# Designing a nanobody against a Methanomicrobiales RNA-binding protein

Our target is an RNA-binding protein from Methanomicrobiales, possibly just one domain of it. The site spans strands, neighbouring loops and a helical surface, mixing hydrophobic and charged side chains.

Target sequence: MEKKKKMSDTAYHELKPTIWIGKHGVTDTIIDEIRLQVKTRDAIKIKWLSSIEINPQSIVKDSGTTLLQIRGRTMVIKKKENK

Starting nanobody: DVQLVESGGGLVQAGGSLRVSCAASGRTFSTEAMGWFRQAPGKEREFVAAINLDFDITYYADSVKGRFTISRDSAKNTVYLQMNSLKPEDTAVYYCAAAEQFGYSKRYSPSGYDYWGQGTQVTVSS

In silico complex, binder last:
Amino acid sequence: MEKKKKMSDTAYHELKPTIWIGKHGVTDTIIDEIRLQVKTRDAIKIKWLSSIEINPQSIVKDSGTTLLQIRGRTMVIKKKENK
Amino acid sequence: DVQLVESGGGLVQAGGSLRVSCAASGRTFSTEAMGWFRQAPGKEREFVAAINLDFDITYYADSVKGRFTISRDSAKNTVYLQMNSLKPEDTAVYYCAAAEQFGYSKRYSPSGYDYWGQGTQVTVSS
Repeated sequence: MEKKKKMSDTAYHELKPTIWIGKHGVTDTIIDEIRLQVKTRDAIKIKWLSSIEINPQSIVKDSGTTLLQIRGRTMVIKKKENK
Repeated sequence: DVQLVESGGGLVQAGGSLRVSCAASGRTFSTEAMGWFRQAPGKEREFVAAINLDFDITYYADSVKGRFTISRDSAKNTVYLQMNSLKPEDTAVYYCAAAEQFGYSKRYSPSGYDYWGQGTQVTVSS
């Protein structure tokens, strides 16, 4: 369970968002919160406001995470695995 | 650059209900969160409730959960705190607060909020 490297695509649909990107877009606060949450969770789901544009690749680069899924206005990410 | 004015405080009997309001004005379009804190004499200002205005997600202190409801008027820059089943320990000055960015880890702390109202007194008699 801990350190599992994969999660089924079906399980991603059941995740509830725990980070919401509002009108200010991707801020340092958002990146910091991503870093905190992935320390204790296999994967997290991020949702963003329909009126803004985000760049998922920039988010994962800046937060040091791996992109698992993009669907509509959501993305699922996990902590990058090392050792 | 955002002004907050609370209203609706007063004296109420234990077990009673009261609704306080917070009207925001100024550059309110940039605000992501509003919330309520309270301060009793001799105590530090403590978190009561908050709402993420972009997604309408709400948060409550454990001591008020189930008794207090934070809400907003979708057409106005006004936030409400409906306080039911009031107890003498709810007696405090209630402060409205607002933040430009929703402070995930700071949402329970005064340091997570950028703007503050002057407060409204709520007194609950036994």

Each chain is numbered sequentially, without an antibody numbering scheme. All the structures and binding effects we discuss are computed, and none is measured.

## Trial 1: D54L and I57D

We begin in the binder's CDR2 with D54L and I57D. Asp54 packs against target Gly22, Lys23 and Leu49, and holds Lys23 by a salt bridge and a backbone hydrogen bond. Ile57 rests on target Trp20. Predicted affinity decreases sharply, and no reliable pose emerges. Losing a charge pair or putting a carboxylate against tryptophan could each be responsible.

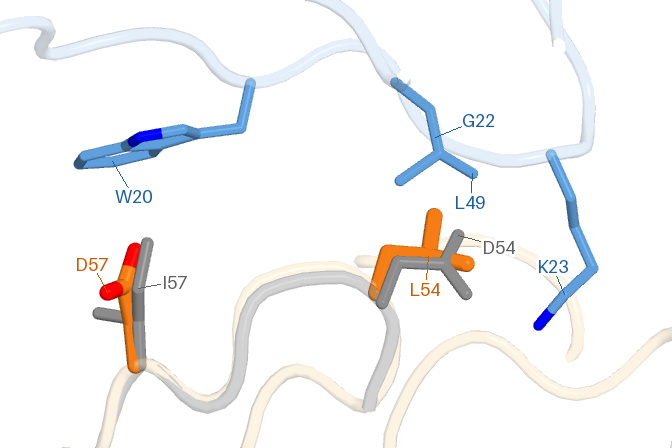
D54L and I57D overlaid on the earlier pose near target Trp20 and Lys23, with old side chains gray, new ones orange and target residues blue. These views use one predicted model apiece and draw its polar contacts as dashes; a bond that most other predictions lack is treated as absent in the text.

## Trial 2: D54N and S105A

D54N neutralizes the partner of target Lys23, while S105A changes a CDR3 serine that grazes target Glu33. The pair is predicted to be very damaging. Its placement is uncertain, and we cannot yet separate the edits.

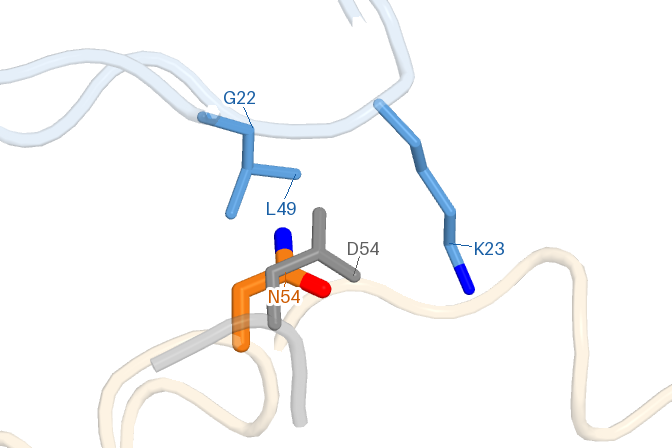
D54N beside target Gly22, Lys23 and Leu49.

## Trial 3: D54G

Now D54G alone removes the side chain that pairs with target Lys23. This is predicted to diminish binding. Gly54 only brushes target Leu49, and binder Gln101 stops packing on target Thr27, although binder Phe102 reaches target Trp20. The missing bonds to Lys23 are the likely cost.

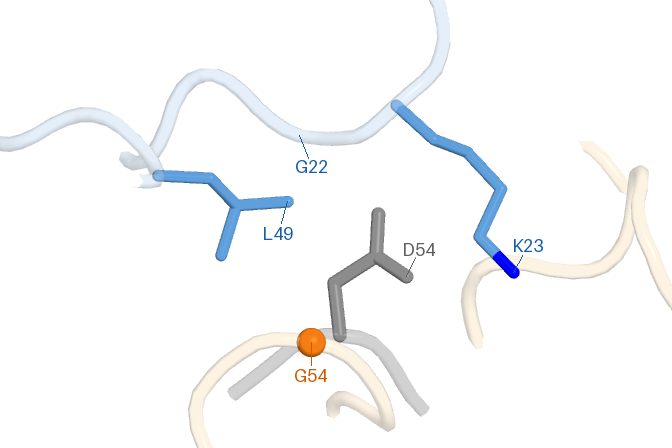
D54G with target Gly22, Lys23 and Leu49.

## Trial 4: D54T and Y104F

D54T replaces the same aspartate, and Y104F takes the hydroxyl off a CDR3 tyrosine. Tyr104 packs on target Ile19, Ile30 and Glu33 and hydrogen-bonds to the Trp20 backbone. Predicted affinity decreases steeply, leaving no trustworthy pose. Both edits remove a polar interaction, so either might contribute.

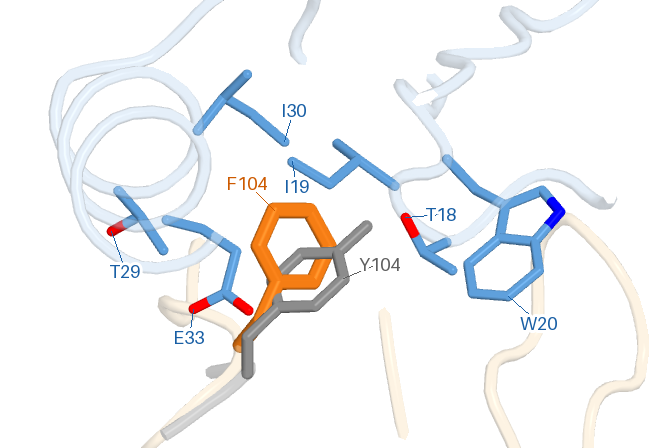
Y104F overlaid on the earlier pose near target Ile19, Trp20, Ile30 and Glu33.

## Trial 5: S30P and S105T

In CDR1, S30P changes a serine whose backbone bonds to target His24; S105T changes the one skimming target Glu33. Together they are predicted to be harmless, with no gain, so we keep the starting design. Pro30 retains the bond, presumably through its carbonyl, and Thr105 makes no lasting contact.

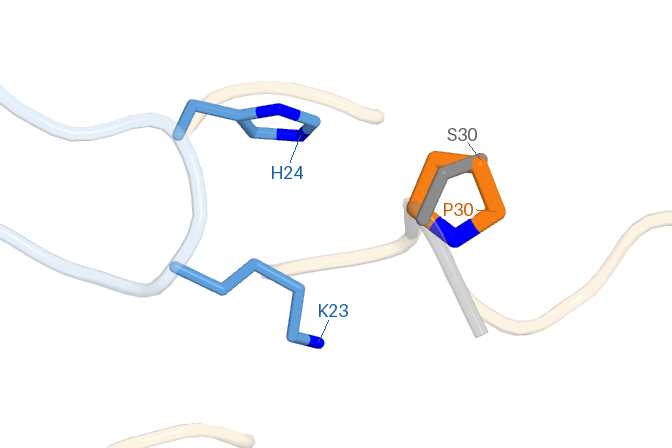
S30P beside target Lys23 and His24.

## Trial 6: D54N and Y104Q

D54N again removes the charge facing target Lys23, and Y104Q replaces the ring lying on target Ile19, Ile30 and Glu33. The combination is predicted to be highly harmful. With no dependable pose, we can only suspect the lost charge, the lost ring, or both.

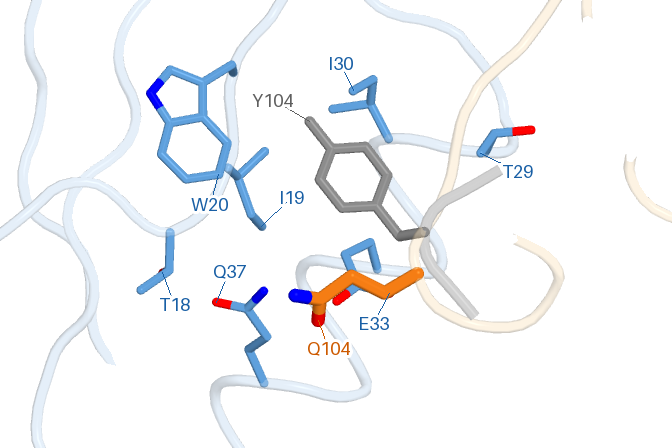
Y104Q overlaid on the earlier pose near target Ile19, Trp20, Ile30 and Glu33.

## Trial 7: I57W

I57W enlarges the CDR2 side chain resting on target Trp20. It is predicted to diminish binding greatly, and the complex cannot be modelled with confidence. An indole may simply be too bulky here.

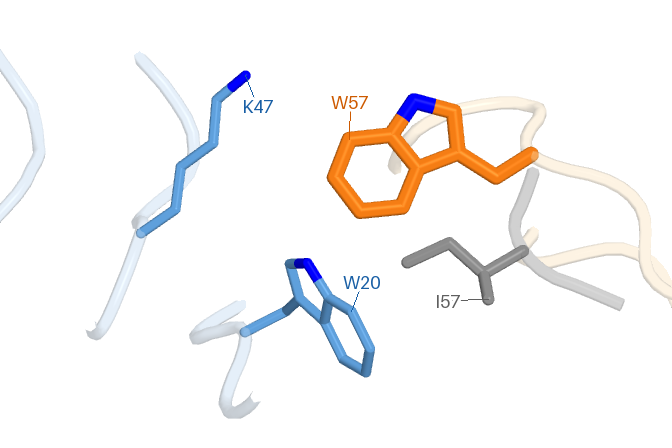
I57W near target Trp20 and Lys47.

## Trial 8: Y104H

Y104H puts a smaller, more polar ring in place of the tyrosine touching target Ile19, Trp20, Ile30 and Glu33. Predicted affinity decreases. His104 keeps only Glu33, and binder Gln101 loses its hold on target Thr27. Histidine probably suits this partly hydrophobic patch less well.

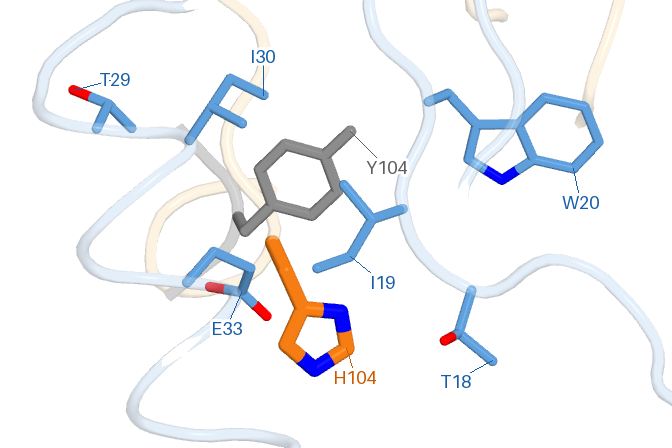
Y104H among target Ile19, Trp20, Ile30 and Glu33.

## Trial 9: D54N

Here is D54N by itself, keeping the shape of the residue facing target Lys23 but removing its charge. It is predicted to be severely damaging, with no credible pose. The salt bridge therefore looks central, and this edit could suffice to explain trials 2 and 6. Why glycine costs less remains unexplained.

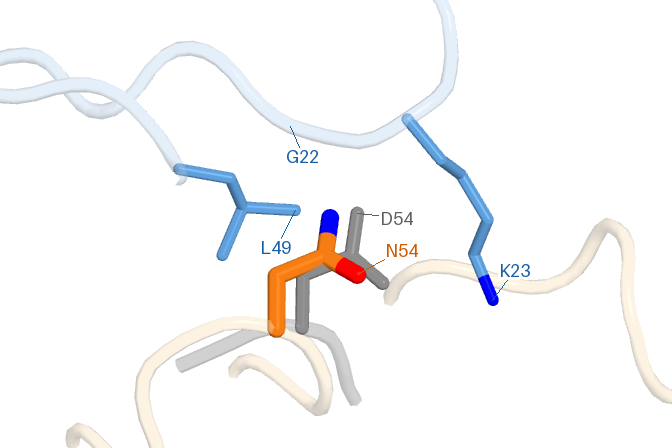
D54N next to target Gly22, Lys23 and Leu49.

## Trial 10: T31L and F55Y

T31L changes a CDR1 residue whose backbone bonds to target Lys23. F55Y adds a hydroxyl to the CDR2 ring packed against target Trp20, Ile21, Trp48 and Leu49. The pair is predicted to boost binding and becomes the best design so far.

Leu31 keeps the backbone bond. Tyr55 adds packing on target Lys47 and hydrogen bonds to the backbone of Ile21, Lys47 and Leu49. Those bonds are a tempting explanation, but the edits arrive together, so neither can claim the credit.

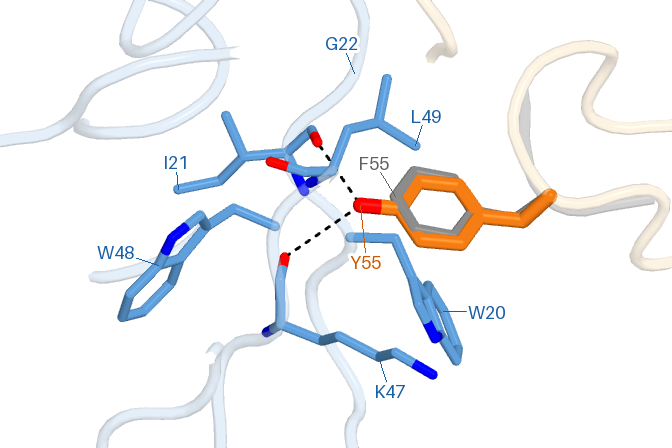
F55Y among target Trp20, Ile21, Lys47, Trp48 and Leu49.

## Trial 11: D54Q and Y104F

D54Q offers target Lys23 a longer, neutral partner, while Y104F removes the hydroxyl from the tyrosine bonded to target Trp20. We see a large decrease in predicted affinity and no convincing pose. The lost charge could account for this, so we learn little about phenylalanine.

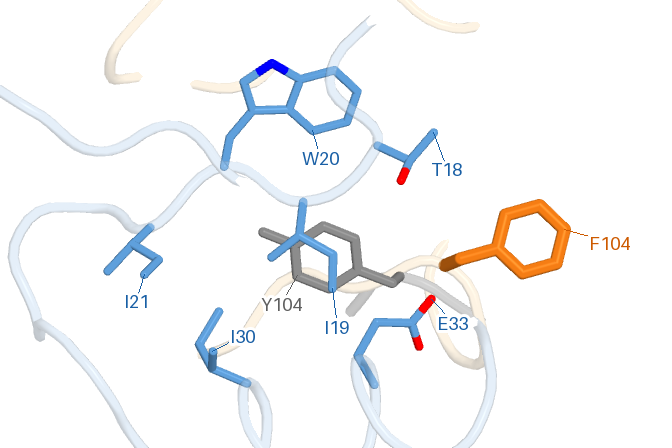
Y104F overlaid on the earlier pose near target Ile19, Trp20, Ile30 and Glu33.

## Trial 12: F102W and Y104I

F102W enlarges a CDR3 ring that grazes target Thr29, and Y104I replaces the tyrosine on target Ile19, Trp20, Ile30 and Glu33. The pair is predicted to be tolerated, without advantage, and is not kept. Trp102 still only grazes Thr29, while Ile104 packs on Trp20 and Glu33. Binder Ser105 gains hydrogen bonds to Glu33, perhaps offsetting the tyrosine's lost contacts.

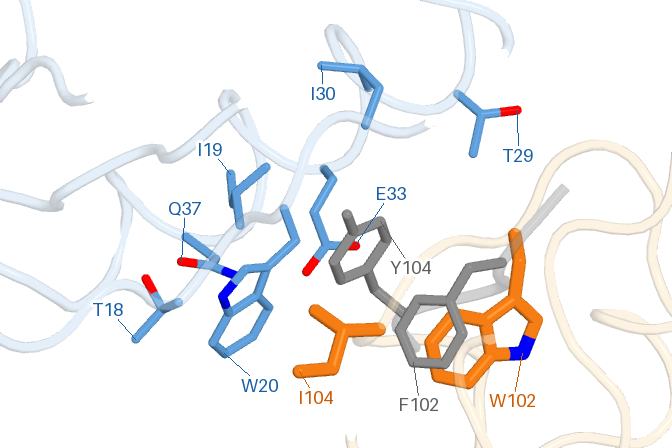
F102W and Y104I near target Trp20, Thr29 and Glu33.

## Trial 13: G103L

G103L adds a side chain at a CDR3 position with no consistent target contact. Predicted affinity increases, giving us a new best design so far. Leu103 packs on target Thr29, as does binder Gln101. Binder Phe102 reaches target Trp20, and binder Glu32 reaches target Gly22, while Tyr104 lets go of target Ile19 and Trp20. Leucine plausibly fills unused space and resettles the loop.

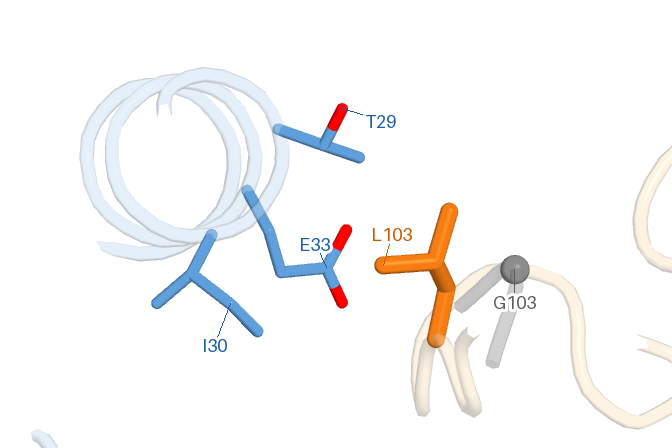
G103L beside target Thr29, Ile30 and Glu33.

## Trial 14: D54L and Y55R

D54L removes the partner of target Lys23, and Y55R replaces the ring nestled among target Trp20, Ile21, Lys47, Trp48 and Leu49. This is predicted to be very harmful. Leu54 packs on Trp20 and Gly22 without a salt bridge, Arg55 brings positive charge close to Lys47, and CDR1 loses backbone bonds to Lys23. Lost attraction and added repulsion probably outweigh new CDR3 contacts with target His24.

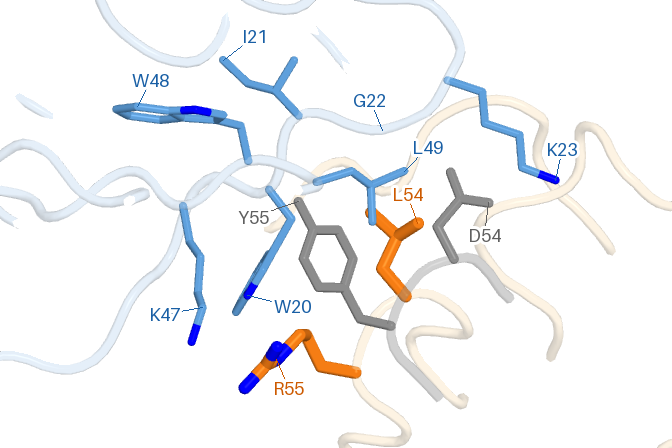
D54L and Y55R near target Trp20, Lys23 and Lys47.

## Trial 15: S105P

In the best design so far, Ser105 hydrogen-bonds to target Glu33 through both backbone and side chain. S105P is predicted to diminish binding drastically, and no pose is well supported. Proline has neither a hydroxyl nor a backbone NH, and it may also distort the loop.

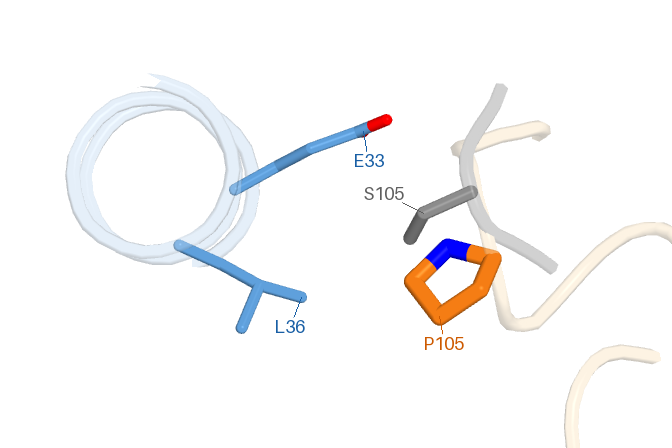
S105P near target Glu33 and Leu36.

## Trial 16: S105D

S105D puts a negative charge on that same position, bonded until now to target Glu33. The edit is predicted to be advantageous, and we carry it forward. Asp105 sits near the like-charged Glu33, but packs on target Gln37 and forms a salt bridge with target Arg41. Binder Lys106 now pairs with Glu33, and Tyr104 regains target Trp20. The new charge pairs apparently outweigh the repulsion.

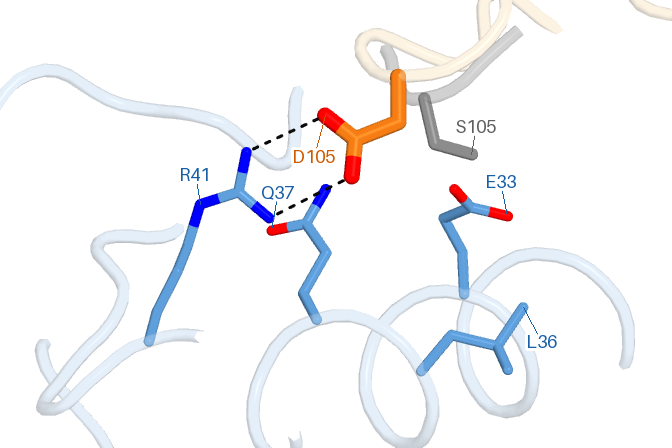
S105D with target Glu33, Gln37 and Arg41.

## Trial 17: Y55M

Y55M substitutes a flexible chain for the ring that packs between target Trp20 and Leu49 and bonds to the nearby backbone. Predicted affinity decreases greatly. Met55 keeps target Trp20, Trp48 and Leu49 but loses Ile21, Lys47 and the hydrogen bonds, while binder Glu32 loses target Gly22 and Lys23. Hydrophobicity alone seems insufficient.

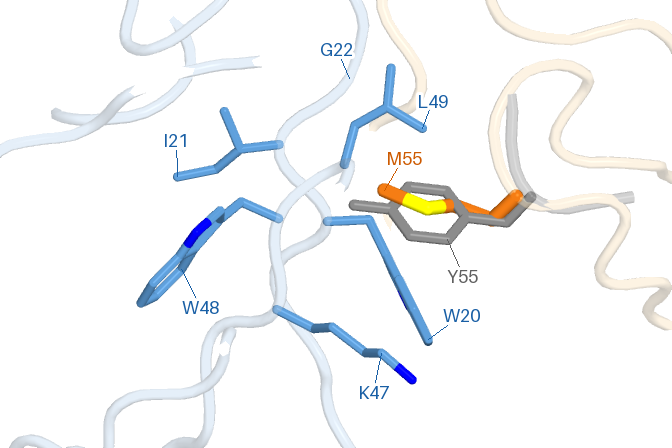
Y55M among target Trp20, Ile21, Lys47, Trp48 and Leu49.

## Trial 18: Y55F

Y55F keeps that ring and removes the hydroxyl available to the target backbone. It is predicted to be harmless, though no better, so tyrosine stays. Phe55 preserves the packing without the hydrogen bonds. The ring thus seems to matter more than the hydroxyl, which cautions us against crediting those bonds for trial 10.

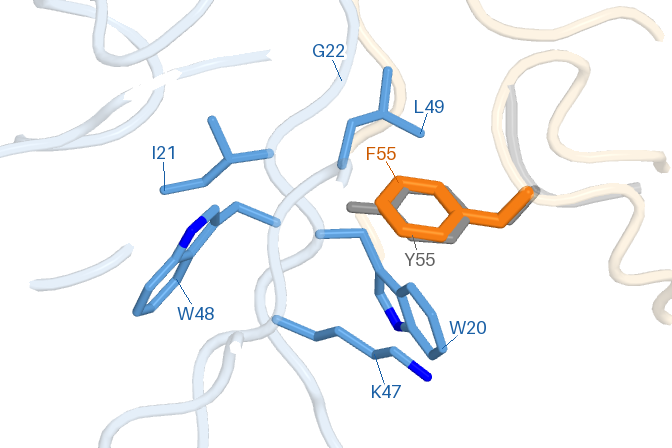
F55 in the Y55F edit, among target Trp20, Ile21, Lys47, Trp48 and Leu49.

## What this target wants

The best design overall comes from trial 16 and carries T31L, F55Y, G103L and S105D. Its modelled interface is confident, and its predicted binding is far better than the starting design's.

Final sequence: DVQLVESGGGLVQAGGSLRVSCAASGRTFSLEAMGWFRQAPGKEREFVAAINLDYDITYYADSVKGRFTISRDSAKNTVYLQMNSLKPEDTAVYYCAAAEQFLYDKRYSPSGYDYWGQGTQVTVSS

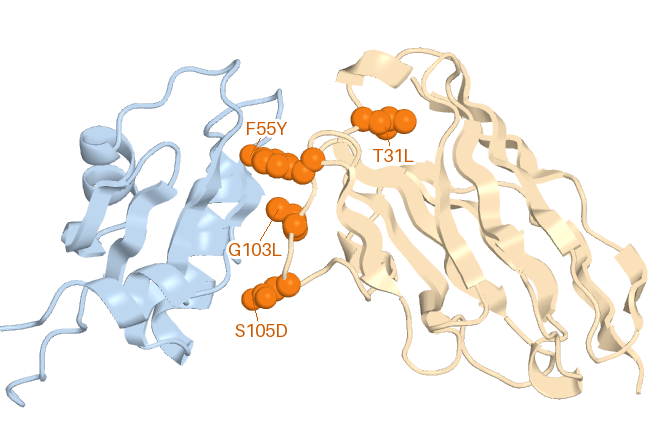
The final complex, with the target pale blue, the binder pale orange and side chains that differ from the start as orange spheres.

In CDR2, the predictions favor aspartate at 54 facing target Lys23, tyrosine or phenylalanine at 55 against the patch around target Trp48, and a modest hydrophobe such as isoleucine at 57 on target Trp20. CDR1 positions 30 to 32 bond to target Lys23 and His24 largely through backbone atoms, which may explain the latitude at 30 and 31.

In CDR3, they favor leucine at 103 on target Thr29, a largely hydrophobic residue at 104, and aspartate at 105 reaching target Arg41, with Lys106 meeting target Glu33. They argue against a neutral residue at 54, methionine at 55, tryptophan at 57, histidine at 104 and proline at 105, and probably against positive charge beside target Lys47.